User: The target is large ribosomal subunit protein uL14c, a component of the chloroplast ribosome. Where does this 65-residue minibinder sit on it?

Target: MIQPQSFLNVADNTGARKLMCIRVLNSSRKQTASLGDIILGVVKEAIPNMSVKKSEIVRAVIIRTSKSTRRAKHGGMSIRFDENAAVLINKEGLPRGTRIFGPVARELRDKHFLKILSLASEVV

Starting binder: GYTIEYRMPPEIKSRERRERNIRRIAERAREIRERFRRRGRRFEYRVEPDPNGDPILILRVYPPQ

Here is the predicted structure of the unmutated complex.
Amino acid sequence: MIQPQSFLNVADNTGARKLMCIRVLNSSRKQTASLGDIILGVVKEAIPNMSVKKSEIVRAVIIRTSKSTRRAKHGGMSIRFDENAAVLINKEGLPRGTRIFGPVARELRDKHFLKILSLASEVV
Amino acid sequence: GYTIEYRMPPEIKSRERRERNIRRIAERAREIRERFRRRGRRFEYRVEPDPNGDPILILRVYPPQ
Repeated sequence: MIQPQSFLNVADNTGARKLMCIRVLNSSRKQTASLGDIILGVVKEAIPNMSVKKSEIVRAVIIRTSKSTRRAKHGGMSIRFDENAAVLINKEGLPRGTRIFGPVARELRDKHFLKILSLASEVV
Repeated sequence: GYTIEYRMPPEIKSRERRERNIRRIAERAREIRERFRRRGRRFEYRVEPDPNGDPILILRVYPPQ
């Protein structure tokens, strides 16, 4: 579960490398975010001279979590990743980068992040 | 990498539904192992008991290298 002050790796080529969650945006009933949820975050590490800068406030969608996510549709299946990871998005929900690194959780399909899925090398 | 787990959902209470779910977990395990074996992905597979003694299928999939 991702909550304020959680750290996430940025898995795109925007130049941001590390993100800290400030708050969860797409759920008025939850204080935590999971796969496919949108968060507001602050960039804690960034590659110099790229489009995204350190300390920038950004929107991001969670593509991987280290805590297990249940897939009730699949009869007791759950998945967890080795890291928490997110992809930066604009207000329309489209990715800000052009490449996405590592596996992307299938939950993003249910949340209609189709462009992100098209850029992913692996959807699990 | 990532880890996939299959375990008895807590909402399944009847003996018939539990037995059916266990069979589906076993079938799913065979399908997943064959899929990753065919793709040449490095993975590990094990079965562990949960607190109620029901099987937990654990599949660890490693990054491609």

Reply: The binder's first strand pairs with the target strand M77 to F81, and the site extends into target loops that include G76, D82, P103 and E122. All structures and outcomes here are computed, not measured. Each trial is compared with the reference, the best design so far.

User: Does R7→Q leave the binder's affinity intact?

Reply: No, predicted affinity drops. In the loop after the binder's first strand, both residues make a backbone hydrogen bond with target G76, so the contacts don't explain the loss.

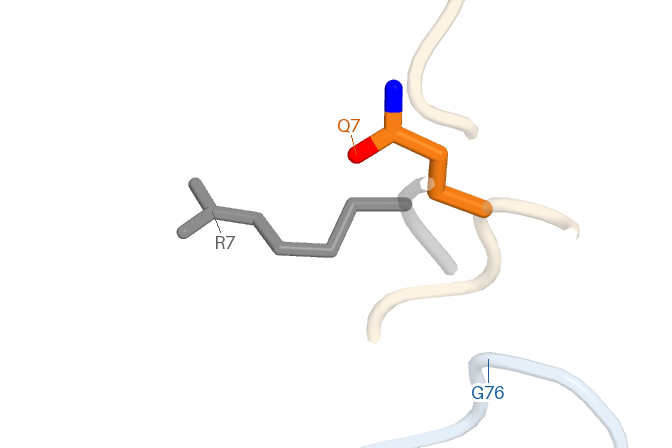
R7→Q beside target G76, with the old side chain gray, the new one orange and the target blue. Dashes in these pictures mark polar contacts in a single prediction; a bond that most other predictions lack is treated as absent in the text.

User: Does T3→Y hurt binding?

Reply: Yes, it badly hurts predicted binding. Binder T3, in the first strand, lies against target R80 and pairs with its backbone. Tyrosine pairs with target D82 instead, in a shifted pose where binder G1 loses D82. The ring may be too bulky for the original alignment.

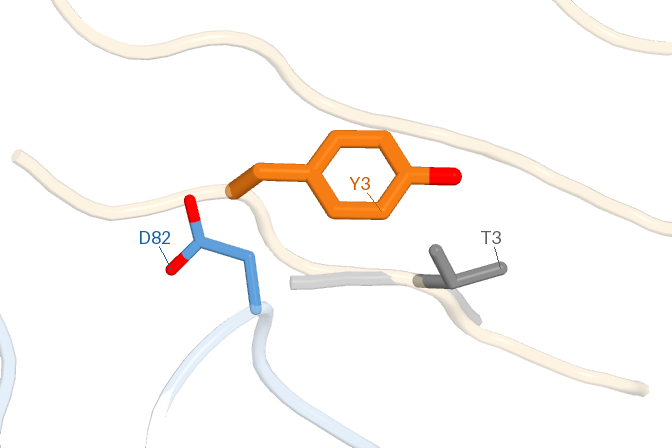
T3→Y with target D82, the old binder laid onto the new pose.

User: With E5→R, is binding tightened or loosened?

Reply: Loosened, by the look of the prediction. Binder E5, on the same strand, pairs with the backbone of target S78 and forms a salt bridge with target R80. Arginine puts a positive charge beside R80's own, and its backbone pairing moves to R80 as the pose shifts.

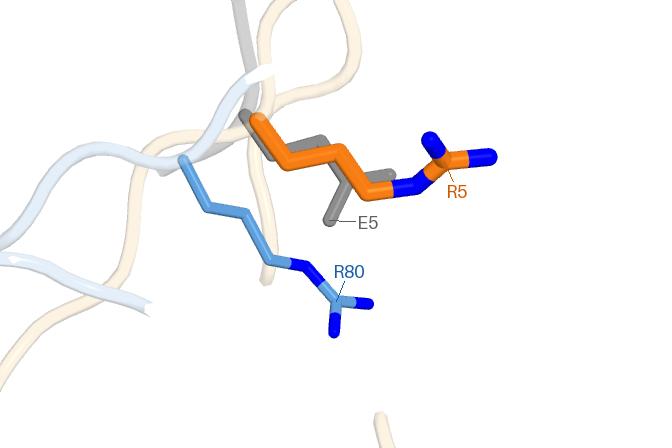
E5→R with target R80, the old binder overlaid on the new pose.

User: Is the E5→H variant going to bind worse?

Reply: Yes, it is predicted to. Histidine also gives up the salt bridge and shifts to pair with target R80. It is mostly uncharged, so losing the bridge may matter more in these variants than adding repulsion.

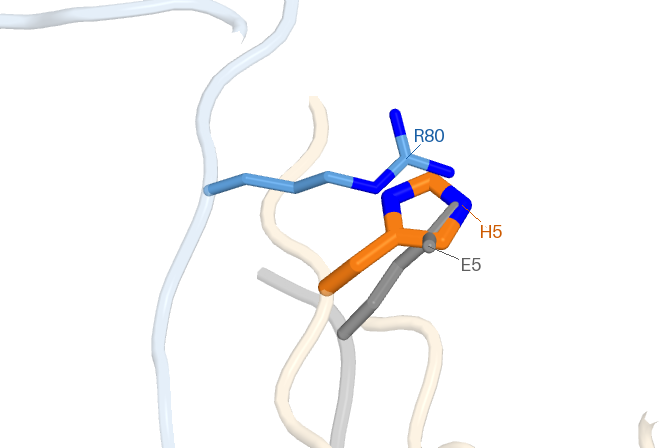
E5→H with target R80, the old binder superimposed on the new pose.

User: True or false: the P49→T variant binds less tightly than the reference.

Reply: True, its modelled binding is weaker. Neither residue, in the binder's second strand, keeps contact with the target, yet the pose shifts and target D82 passes from binder G1 to T3. The cause is unclear, perhaps an effect on the binder's fold.

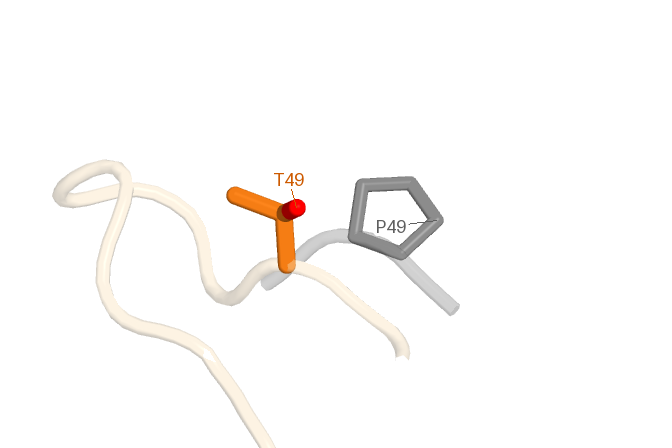
P49→T, the old binder laid onto the new pose, with no target residue near enough to draw.

User: Explain what Y2→L does to binding.

Reply: It greatly impairs predicted binding. Binder Y2, in the first strand, nestles among target F81, P103, E122 and V124 and hydrogen-bonds to E122. Leucine touches target R64 and P103 in a shifted pose. It lacks the broad ring and hydroxyl that seem to suit this mixed greasy and polar patch.

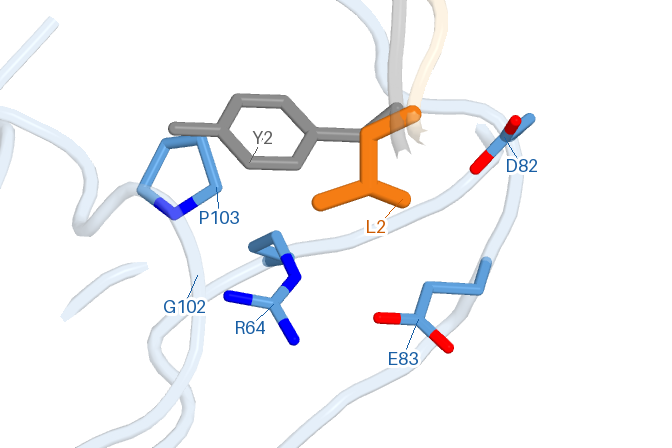
Y2→L with target R64, D82, E83, G102 and P103, the old binder overlaid on the new pose.

User: Does N21→S leave affinity intact?

Reply: Yes, computed affinity holds. Binder N21, in the first helix, only grazes target G75, and serine makes no lasting contact, so there seems little to lose. The starting design remains the reference.

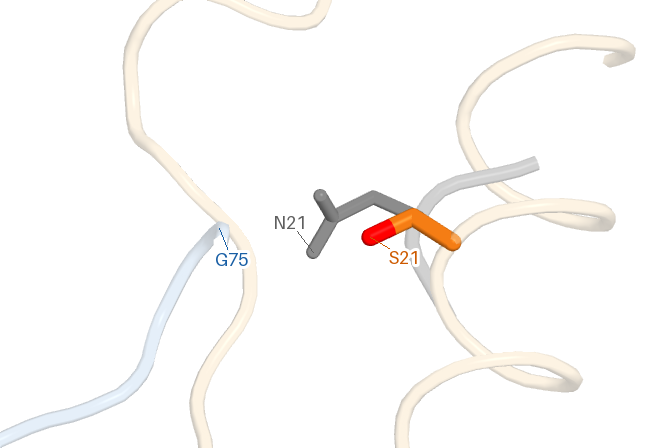
N21→S near target G75.

User: Does A29→M hurt binding?

Reply: No, it is predicted to help. Alanine in the binder's first helix has no stable target contact, whereas methionine just reaches target M77. Meanwhile binder Y6 gains contact with target G76, and binder I4 loses M77. The longer nonpolar side chain may improve the fit there. This variant becomes the reference.

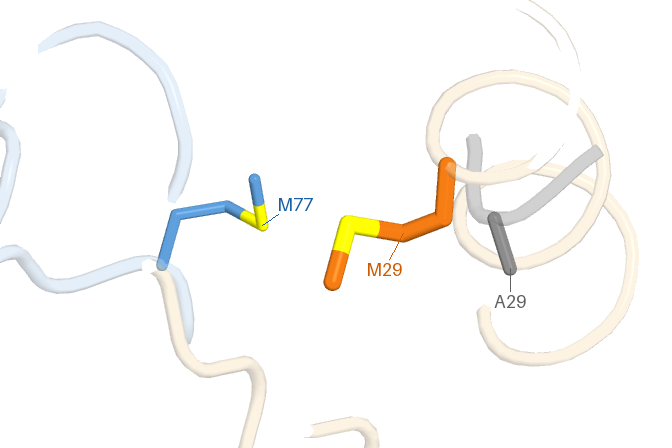
A29→M near target M77.

User: With Y2→G, is binding tightened or loosened?

Reply: Greatly loosened, in the prediction. In the reference, binder Y2 touches target I79 as well as F81, P103, E122 and V124. With glycine, the binder cannot be placed reliably, so its contacts are unknown. Together with the leucine result, this suggests that the tyrosine is an anchor.

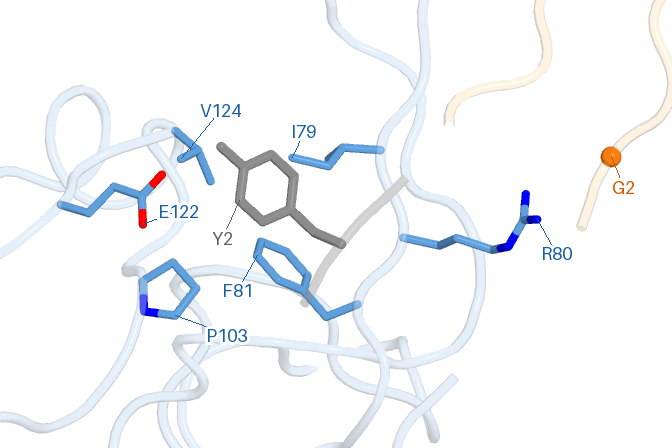
Y2→G laid onto the earlier pose, with target I79, R80, F81, P103, E122 and V124.

User: Is the Y6→M variant going to bind worse?

Reply: No, it is expected to bind about equally. Binder Y6, in the first strand, rests against target G76 and M77. Methionine keeps the M77 contact, which may be enough. The reference keeps tyrosine.

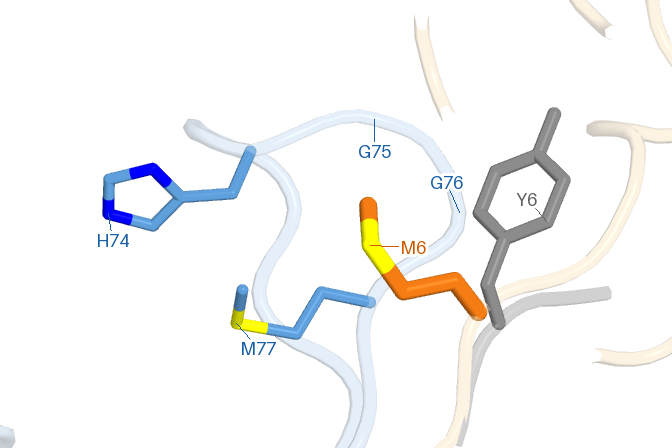
Y6→M with target H74, G75, G76 and M77.

User: True or false: the I25→A variant binds less tightly than the reference.

Reply: False; it is predicted to bind more tightly. Binder I25, in the first helix, presses against target M77, which alanine only brushes. However, binder R28 and M29 now settle against M77, so the smaller residue plausibly makes room for its neighbours. The new reference carries both A29→M and I25→A.

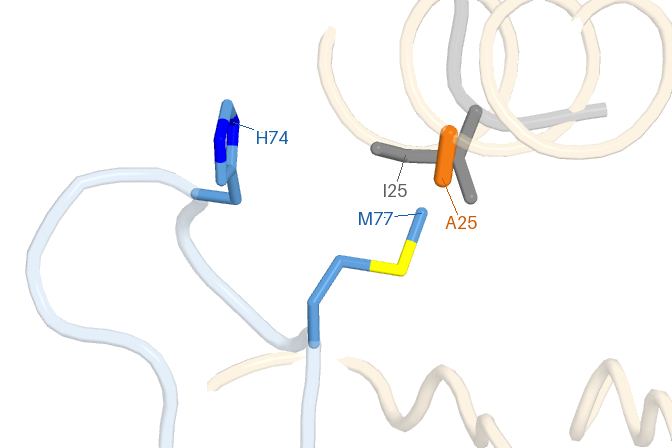
I25→A with target H74 and M77.

User: Explain what R41→Y does to binding.

Reply: It sharply impairs modelled binding. R41, in a binder loop, forms a salt bridge with target E122. Tyrosine touches and hydrogen-bonds to E122 but brings no positive charge, and binder Y2 no longer rests against that glutamate. Either loss could contribute.

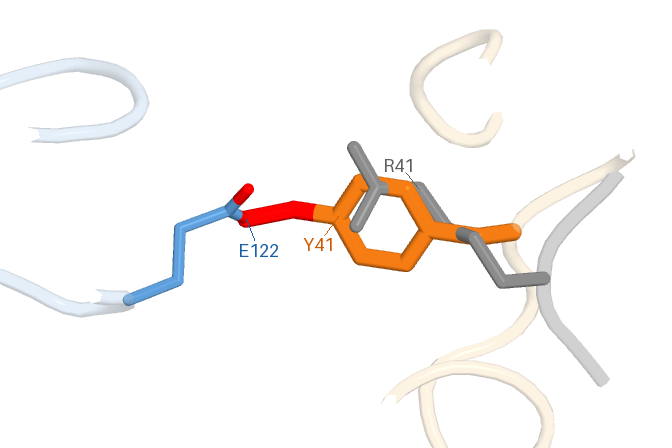
R41→Y beside target E122.

User: Does E5→Y leave affinity intact?

Reply: Yes, predicted affinity is about the same. Tyrosine keeps the backbone pairing with target S78, lies against target S68 and S78, and hydrogen-bonds to S68, while binder R28 loses target M77. In this reference E5 already lacks its salt bridge to target R80, which may explain why replacing it costs less than before. The substitution is not carried forward.

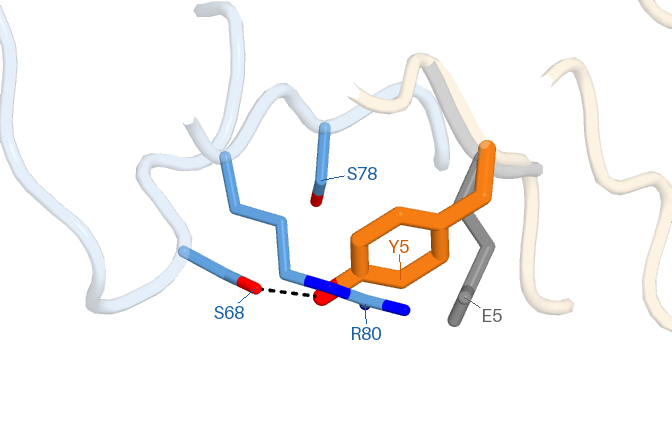
E5→Y with target S68, S78 and R80.

User: Does R7→Q hurt binding in the current reference?

Reply: No, computed binding is essentially unchanged, and the reference stands. The backbone hydrogen bond to target G76 persists. The same substitution is unfavorable in the starting design, so its effect seems to depend on the rest of the binder.

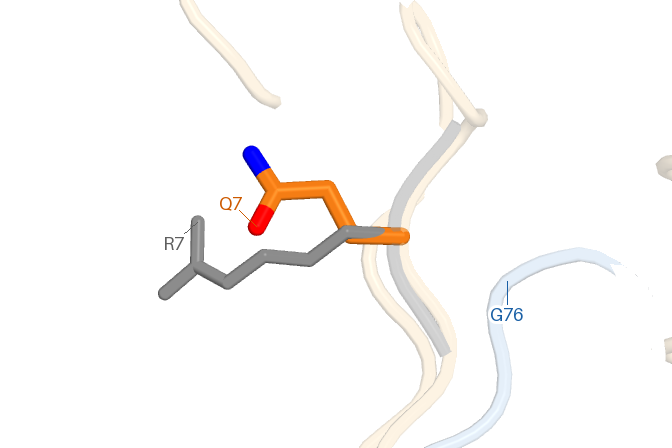
R7→Q beside target G76.

User: With R7→H, is binding tightened or loosened?

Reply: Seemingly neither, going by the prediction. Histidine also keeps the bond to target G76, as one might expect of a contact made through the backbone. The reference retains arginine.

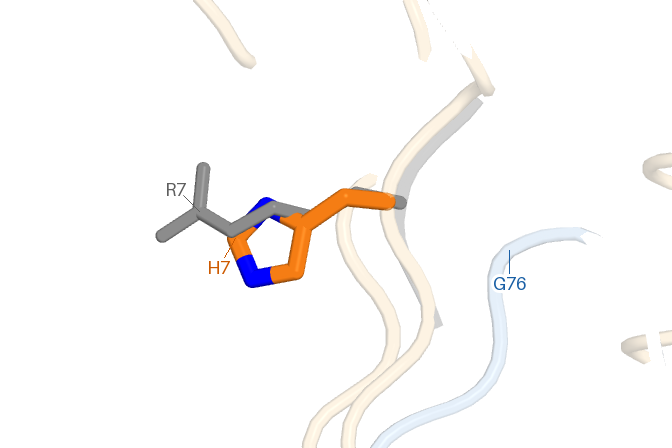
R7→H beside target G76.

User: Is the P9→V variant going to bind worse?

Reply: Yes, predicted binding is worse. Binder P9, in the loop after the first strand, sits against target G75 and G76. Valine makes a backbone hydrogen bond with G76 instead, but the pose shifts: binder G1 loses target D82, and binder Y2 loses target I79. Proline's rigidity may help keep the strand aligned.

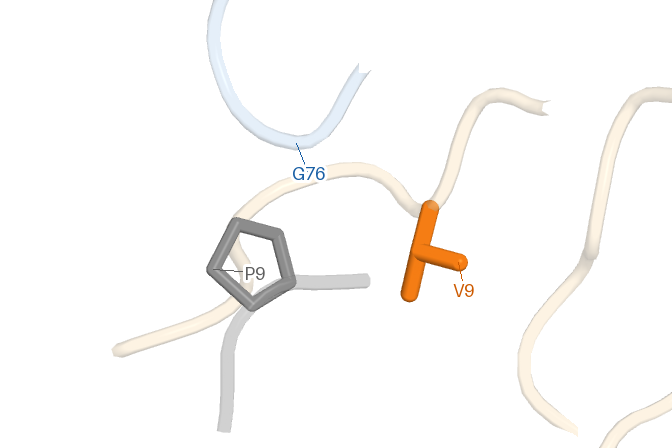
P9→V with target G76, the old binder laid onto the new pose.

User: Which design is best overall?

Reply: The one carrying I25→A and A29→M. It is predicted to bind far better than the start, with a confidently modelled interface.

Final binder: GYTIEYRMPPEIKSRERRERNIRRAAERMREIRERFRRRGRRFEYRVEPDPNGDPILILRVYPPQ

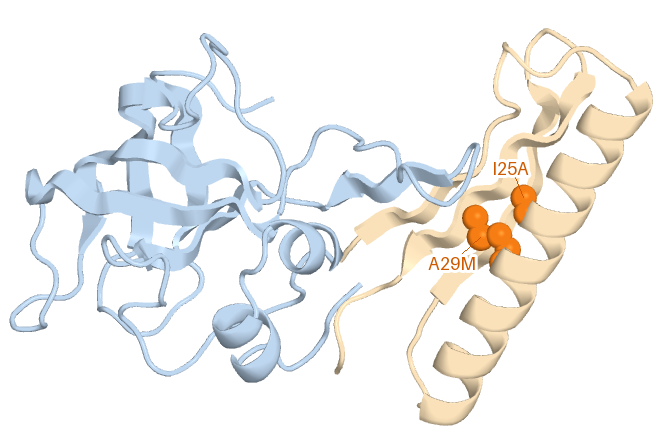
The final complex, with the target pale blue, the binder pale orange and the I25→A and A29→M side chains as orange spheres.

User: What does this target want from a binder?

Reply: The predictions favor backbone pairing of binder G1, T3, E5 and R7 with target D82, R80, S78 and G76, respectively. Every substitution that shifts this pose weakens predicted binding, even when new hydrogen bonds form.

Among binder side chains, they favor tyrosine at 2 for the patch around target F81 and P103, compact threonine at 3, proline at 9 against the target's glycines, and positively charged arginine at 41 opposite target E122. Around target M77, they favor small alanine at binder position 25 with long, nonpolar methionine at 29. Binder R28 also meets target H74, and binder R60 forms a salt bridge with target D82, though no trial tests either directly.

In the improved designs, the binder tolerates tyrosine at 5, methionine at 6, and glutamine or histidine at 7. The predictions argue against removing the ring at 2, putting tyrosine at 3 or 41, replacing the prolines with valine at 9 or threonine at 49, and, at least in the starting design, placing arginine or histidine at 5 beside target R80.